User: The target is a bacterial protein containing the DNA-binding domain of a methylated-DNA-[protein]-cysteine S-methyltransferase. What kind of site does it offer this antibody Fv?

Target: MAKRGNRLHGDVAELSAFQLVYRLVRQIPPGRVLTYGQISARLGHLLSPAAVGWALHVCPADVPWHRVVNAQGRCSTERLPDFPPGLQRRLLEAEGVVFDPQGRLDLAYYAWDGGAGASFDDGKERQGP

Starting design: VH: EVQLVQSGAEVKKPGASVKVSCKASGYTSTHPATHWVRQAPGQGLEWIGGIAPGYDYTKYRRKFQGRVTMTADTSTSTVYMELSSLRSEDTAVYYCTRLGSENGDEPRYYWGQGTLVTVSS VL: DVQVTQSPSSLSASVGDRVTITCRSSQSLTRDDGFSGLSWYLHKPGKAPQLLIYGASIRASGVPDRFSGSGSGTDFTLTISSLQPEDFATYYCLQMYYRTWTFGQGTKVEIK

Predicted complex (target, then binder):
């Protein structure tokens, strides 16, 4: 079935759970984040937070995986052999995210609340921290 | 279809070097890292190291530090592993493996067919 | 320097048997988000390794339901609920969380 891209169907089998994670994560704007648990919840708990973490560990290079952090606002990728140490934090800092001395970002400030309204109001909501 | 195709078998003398290639094709989305794993006769699987060309990053198992160099040619989607100062215990089948996906399918590790390197006098 | 120890090193079993293989890590492989950087592979002579389980317990696509993984922290288990003739192979656990990959020594499963 070659003409199907990533069209939604009530059947999750045609759009894999990992593809749903990637589609959601691609929507996170620069300078905003979600947690693994928030992604899990937005997908109706189709994936546990741990499974979301795995999906992002194996994600395509164009997925902004660096915008997903743990529930404490910390980067979870420091020990993975696929990434230079400190890469996730540097990518977030380049997008204007500030970390405290314990390596935590302010989730209340940086968490993305979803973009449904923003896409139709011409993006006039600007400036983060 | 996603494929990793490795260069052919090699026979080397102790002290020489070998360079094994791993060419990726059929990928629509790919993980940036390629890993190299070997299996000597009668032994288990052994990780050698990995290369993430998109981040200009390599990591080698300590045992191979100083004898292994991994490089990439992104224009041809090819990764290379060079092992120098070869010893008889380096006789093994060498595999490359890389995360990838095809047509939005679940990403998985794809494996090359393996390259036999024989080190003998 | 993470060590990963697999047990047993080999076993003989009949078709239909339940097989259990264990893997122990010298350090916890479980992240703060609950993800465990522990995978299980099947390897047959002359073929490339095949992924069975990732994240300690998540079955890879296309892998039969008789394969399951469990565990967290330092202790992990692969279970084959009813051994089939095609399951004759060597099985490896793999940690990929601590800056490197470390394979267990392998478990050779032989069919009687």
């Amino acid at each position: 079935m070659a003409k199907r891209g990533n069209r939604l169907h009530g059947d999750v089998a045609e759009l894999s759970a990992f593809q749903l994670v990637y589609r959601l994560v691609r929507q996170i704007p620069p300078g905003r984040v979600l947690t693994y648990g928030q992604i899990s919840a937005r997908l109706g708990h189709l994936l546990s937070p741990a499974a979301v973490g795995w999906a992002l560990h194996v994600c395509p290079a164009d997925v902004p995986w660096h915008r997903v952090v743990n529930a404490q606002g910390r980067c979870s990728t420091e020990r993975l052999p696929d990434f230079p140490p400190g890469l996730q934090r540097r990518l977030l800092e380049a997008e204007g995210v500030v970390f405290d001395p314990q390596g935590r970002l302010d989730l209340a400030y940086y968490a993305w609340d979803g973009g449904a309204g923003a896409s139709f109001d011409d993006g006039k909501e600007r400036q983060g921290p | 279809e996603v494929q990793l195709v490795q260069s052919g078998a090699e026979v080397k003398k102790p002290g020489a070097s070998v360079k094994v290639s791993c060419k990726a094709s059929g990928y629509t989305s790919t993980h940036p890292a390629t890993h190299w794993v070997r299996q000597a006769p009668g032994q288990g699987l052994e990780w050698i190291g990995g290369i993430a060309p998109g981040y200009d990053y390599t990591k080698y198992r300590r045992k191979f530090q100083g004898r292994v160099t991994m490089t990439a040619d992104t224009s041809t989607s090819t990764v290379y592993m060079e092992l120098s100062s070869l010893r008889s215990e380096d006789t093994a089948v060498y595999y490359c493996t890389r995360l990838g996906s095809e047509n939005g399918d679940e990403p998985r590790y794809y494996w090359g067919q393996g390259t036999l390197v024989t080190v003998s006098s | 320097d993470v060590q990963v120890t697999q047990s047993p090193s080999s076993l003989s079993a009949s078709v239909g048997d339940r097989v259990t293989i264990t893997c122990r890590s010298s350090q916890s492989l479980t992240r703060d988000d609950g993800f465990s950087g522990l995978s299980w592979y099947l390897h047959k002579p002359g073929k490339a390794p095949q992924l069975l389980i990732y994240g300690a317990s998540i079955r890879a696509s296309g892998v039969p339901d008789r394969f399951s993984g469990s565990g967290s922290g330092t202790d992990f288990t692969l279970t084959i609920s009813s051994l089939q003739p095609e399951d004759f192979a060597t099985y490896y656990c793999l940690q990929m969380y601590y800056r490197t990959w470390t394979f267990g020594q392998g478990t050779k499963v032989e069919i009687k």

Reply: The site combines helices bearing F18, W54 and V58 with a stretch from E78 to L87 that mixes charges, hydrophobic side chains and accessible backbone. All structures and binding changes here are computed rather than measured, and reflect how a prediction rates each variant's interface.

Antibody residues are marked heavy or light, and unmarked residues belong to the target. Numbering runs sequentially along each chain, without an antibody scheme. Each variant is compared with the working design, meaning the best so far.

User: What happens with heavy T30→M + light R99→E?

Reply: The pair is expected to hurt badly, so the starting design stays. Heavy T30 only grazes C59, P60 and A61, whereas light R99, in CDR-L3, hydrogen-bonds to the backbone of E78, R79, L80 and F83. Glutamate cannot donate hydrogen bonds to carbonyls as arginine does, which makes it a plausible cause. However, the variant has no reliable modelled pose, and neither substitution is tested alone.

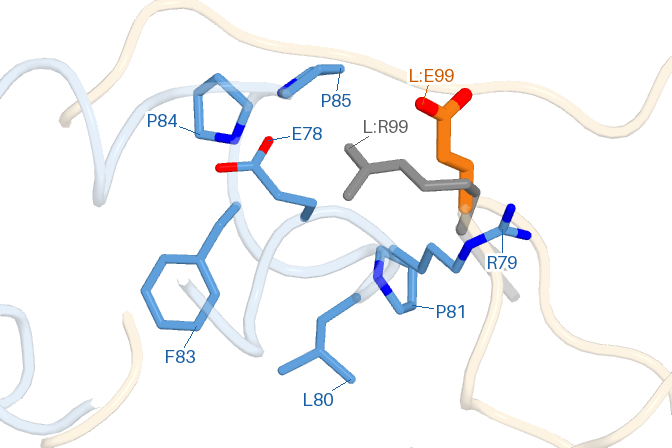
Light R99→E beside target E78, R79, L80 and F83, with the old side chain gray, the new one orange and target residues blue. The close-ups each come from a single predicted structure, whose polar contacts are dashed; only those that persist from model to model count as bonds in the text.

User: How about heavy Y57→F + light Y54→R?

Reply: This is predicted to be harmful and is set aside. Heavy Y57, in CDR-H2, rests against F83, P84 and P85, while light Y54, in the framework, lies against W54. One substitution removes a hydroxyl, and the other trades a ring for a flexible, charged side chain. Lost aromatic packing could be responsible, but the new complex is too uncertain to read and the effects cannot be separated.

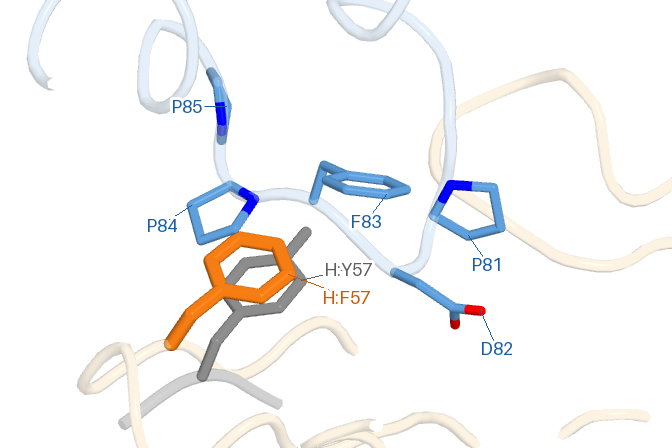
Heavy Y57→F beside target F83, P84 and P85.

User: And light Y98→F?

Reply: It is predicted to be harmless, with no gain, so tyrosine stays. This CDR-L3 residue both packs against R79 and hydrogen-bonds to it. Phenylalanine keeps only the packing, which suggests that the hydroxyl contributes little.

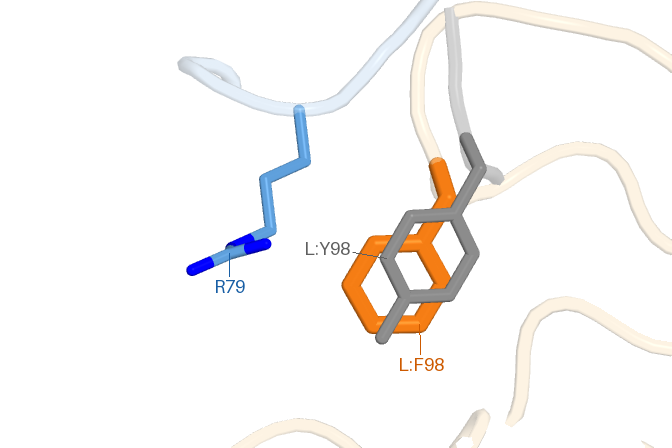
Light Y98→F next to target R79.

User: What does light R59→D + light M96→D do?

Reply: Together they are expected to help, and both enter the working design. In CDR-L2, light R59 has no stable partner, while the aspartate meets K3. In CDR-L3, light M96 gives up packing against W54, and its replacement just brushes R79, L80 and P81.

Elsewhere, light D32 gains a salt bridge to R74 and light L51 settles against W54. Packing is lost between light R31 and S76, light F35 and W54, and light Y98 and R79. A more negative light chain probably suits the target's nearby basic residues, though neither substitution can take the credit alone.

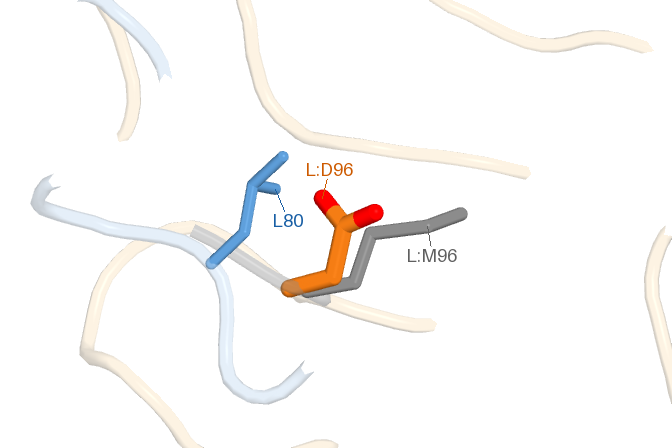
Light M96→D near target L80, with the old binder laid onto the new pose.

User: What about light R99→Q?

Reply: Glutamine is expected to hurt, so arginine remains. The backbone hydrogen bonds to E78, R79 and L80 survive, but the bond to F83 and the packing against P85 disappear. Light R31 regains contact with S76. The shorter, neutral side chain seems unable to span the target loop as arginine does.

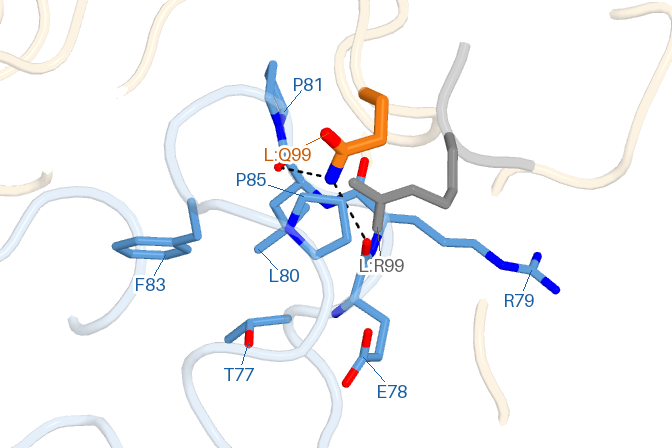
Light R99→Q with target E78, R79, L80, F83 and P85.

User: How does heavy Y55→W + light R99→Y fare?

Reply: The combination is predicted to be harmful and is not kept. Heavy Y55, in CDR-H2, hydrogen-bonds to W65 and nestles among W65, F83, P84 and L87. Tryptophan loses that bond and the F83 contact. Tyrosine at light 99 retains only the packing and main-chain bond with R79. Light Y98 recovers its R79 packing, but other contacts fall away, including heavy P107 with V58. Both new rings may fit poorly, and their shares of the loss are unknown.

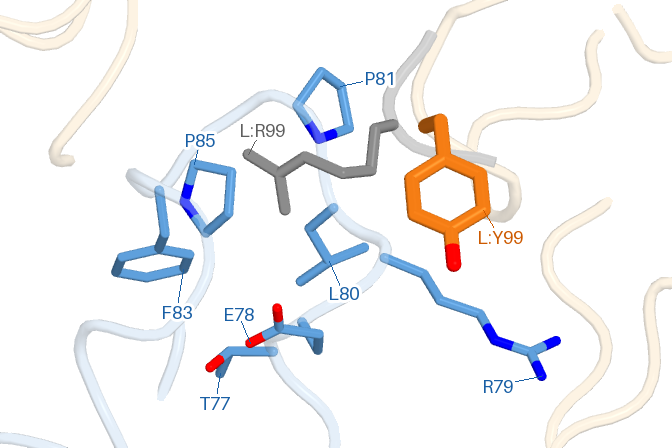
Light R99→Y with target E78, R79, L80, F83 and P85.

User: And heavy Y55→T on its own?

Reply: That is expected to hurt severely, and the tyrosine stays. No dependable pose emerges for the variant. Threonine has a hydroxyl too, but is probably too short to reach W65 or fill the space beside F83, P84 and L87.

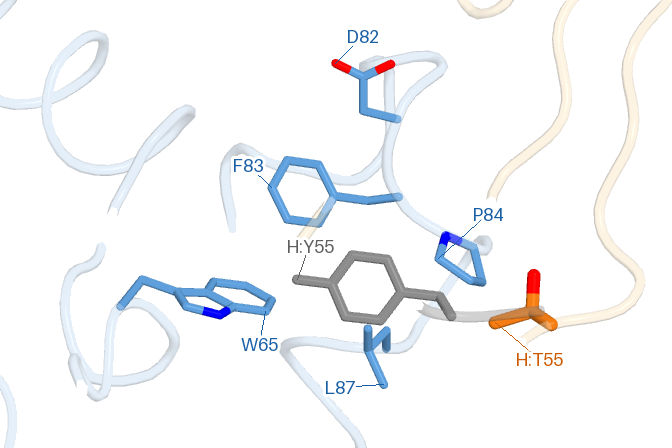
Heavy Y55→T among target W65, F83, P84 and L87.

User: What comes of light A60→D?

Reply: It is predicted to be harmful, so alanine is retained. This CDR-L2 residue lightly touches K3, and aspartate makes no lasting target contact. Heavy Y57 loses its packing with D82 and light L51 with W54, while heavy H31 gains V58 and heavy G104 bonds to S16. These shifts do not clearly explain the result, but extra negative charge is evidently not favored everywhere.

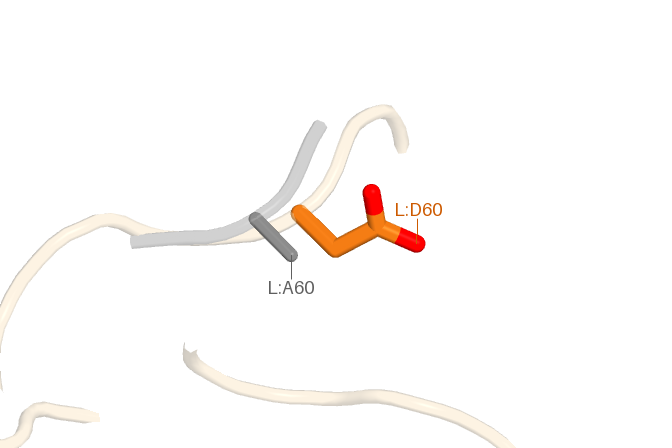
Light A60→D, with no target residue close enough to be drawn.

User: What about heavy G100→W + heavy D105→N?

Reply: These CDR-H3 substitutions are expected to hurt, and neither is carried forward. Tryptophan skims V58 just as glycine does. Heavy 105 goes from faint contact with N6 and F18 to faint contact with L15 and F18, and heavy Y57 loses its packing against D82. Reduced loop flexibility or the lost charge might matter, but the contacts leave the cause open.

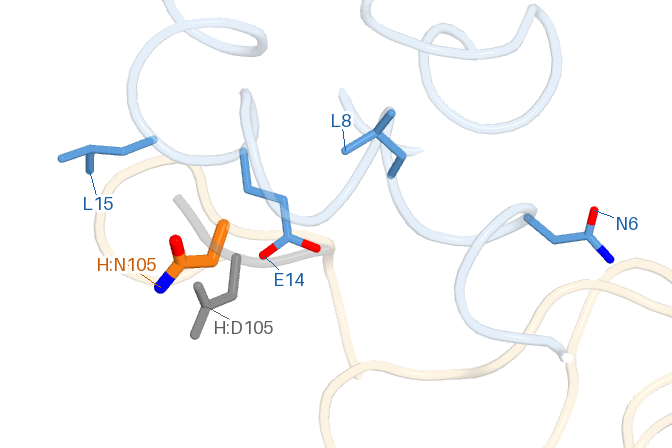
Heavy D105→N near target N6, L8, E14 and L15.

User: Does light D33→H change anything?

Reply: It is predicted to be neutral, and the working design keeps aspartate. In CDR-L1, light D33 sits against N70. Histidine instead meets Y36, P49, A50 and G53, with a main-chain hydrogen bond to A50. Some contacts appear elsewhere, but others go, including the salt bridge from light D32 to R74. The gains and losses appear to cancel, so a residue with more neighbors need not make a better design.

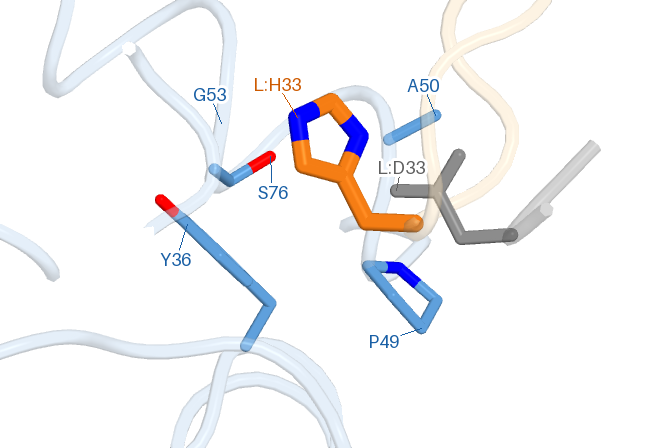
Light D33→H with target Y36, P49, A50 and G53, the old binder laid onto the new pose.

User: And light Y54→F?

Reply: This one is predicted to be harmless but no better, so it is not adopted. Either ring lies against W54, and heavy S29 picks up contact with V58. The ring seems to do the work here without needing the hydroxyl.

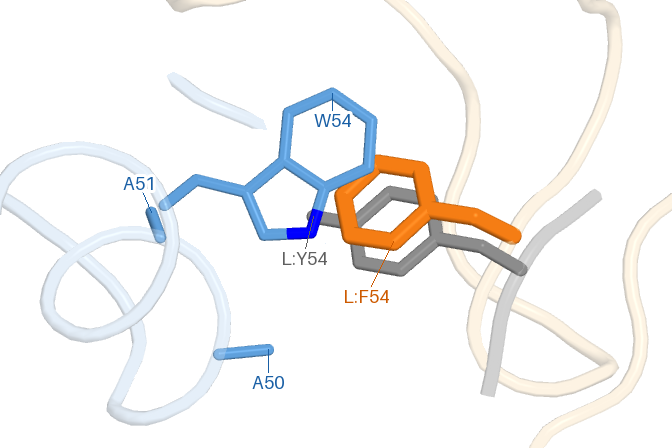
Light Y54→F beside target A50, A51 and W54.

User: What is the effect of light R31→D?

Reply: It is expected to help, and it joins the working design. Arginine at this CDR-L1 position hardly reaches S76, whereas aspartate packs against R79 and forms a salt bridge with it. Light D33 also gains a hydrogen bond to the A71 backbone, and light R99 adds packing against L80. The likely reason is that a positive charge near a target arginine gives way to a complementary one.

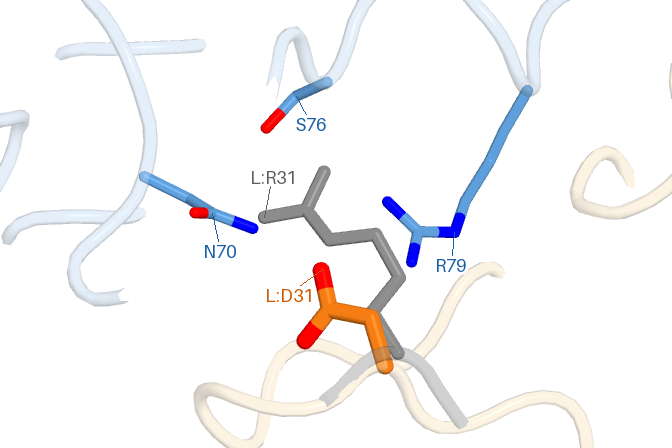
Light R31→D with target N70, S76 and R79.

User: How about heavy E102→Y?

Reply: It is expected to make little difference, so glutamate stays. Neither side chain holds a steady contact with the target, which probably explains why this CDR-H3 position tolerates such different chemistry.

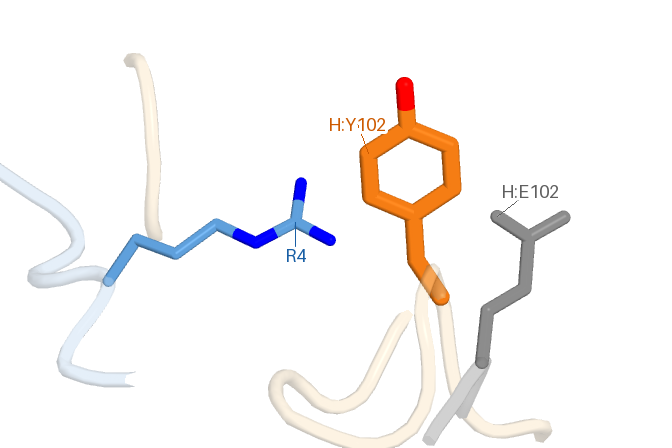
Heavy E102→Y with target R4.

User: What happens with light R99→M?

Reply: Methionine is predicted to be very harmful and is not kept. The variant cannot be placed on the target with confidence. Methionine could mimic arginine's hydrocarbon stem against R79, L80 and P85, but its side chain cannot donate hydrogen bonds to the backbone of E78, L80 and F83. Taken with glutamine, this suggests that the position needs both reach and hydrogen-bond donors, and perhaps the positive charge.

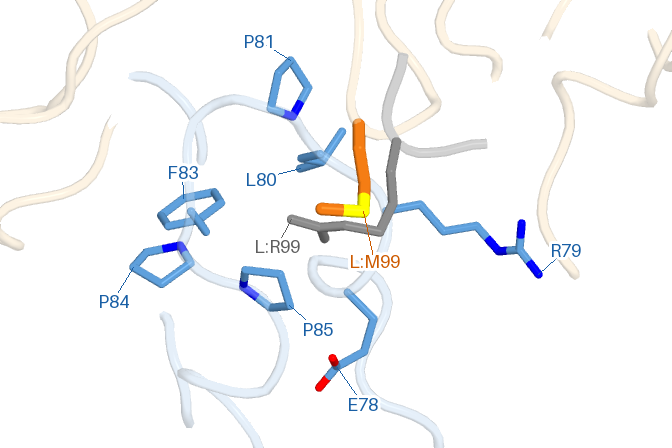
Light R99→M beside target E78, R79, L80, F83 and P85.

User: And heavy P107→A?

Reply: Alanine is predicted to be helpful and is carried forward. The CDR-H3 proline contacts F18, W54 and V58, and its backbone hydrogen-bonds to W54. Alanine keeps only the packing against F18 and W54, but its neighbors gain. Heavy S101 meets F18, heavy G104 forms a main-chain bond with F18, and heavy D105 bonds to the A17 backbone. Removing proline's constraint may let the loop settle against this helix.

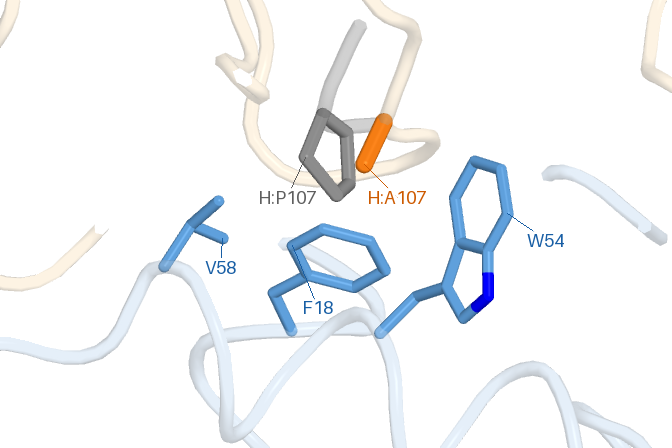
Heavy P107→A among target F18, W54 and V58.

User: Which design comes out best overall?

Reply: It is the one carrying light R31→D + light R59→D + light M96→D + heavy P107→A. Its predicted binding is far better than that of the starting design, and its interface is modelled with confidence.

Sequence: VH: EVQLVQSGAEVKKPGASVKVSCKASGYTSTHPATHWVRQAPGQGLEWIGGIAPGYDYTKYRRKFQGRVTMTADTSTSTVYMELSSLRSEDTAVYYCTRLGSENGDEARYYWGQGTLVTVSS VL: DVQVTQSPSSLSASVGDRVTITCRSSQSLTDDDGFSGLSWYLHKPGKAPQLLIYGASIDASGVPDRFSGSGSGTDFTLTISSLQPEDFATYYCLQDYYRTWTFGQGTKVEIK

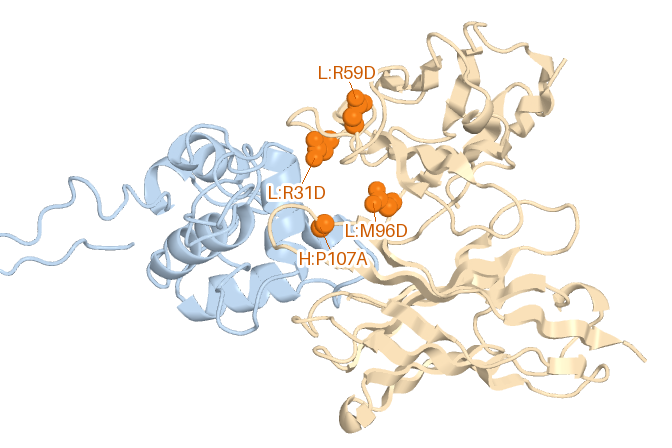
The whole final complex, with the target pale blue, the binder pale orange and side chains that differ from the start as orange spheres.

User: So what does this target want from a binder?

Reply: The predictions favor arginine at light 99 to grip the backbone of E78, L80 and F83, and tyrosine at heavy 55 to fit among W65, F83, P84 and L87. Nearby, heavy Y57 adds packing and heavy H35 hydrogen-bonds to D82, though neither is tested alone. An aromatic ring at light 54 suits W54, and the hydroxyls at light 54 and 98 look optional.

They also favor acidic residues facing the target's arginines: light D31 pairs with R79, and light D32 with R74 and R104. Aspartates at light 59 and 96 are favored as a pair. Alanine is preferred to proline at heavy 107, apparently letting CDR-H3 engage A17 and F18.

The predictions argue against replacing light R99, shrinking heavy Y55, putting aspartate at light 60, where it finds no partner, or combining tryptophan at heavy 100 with asparagine at heavy 105.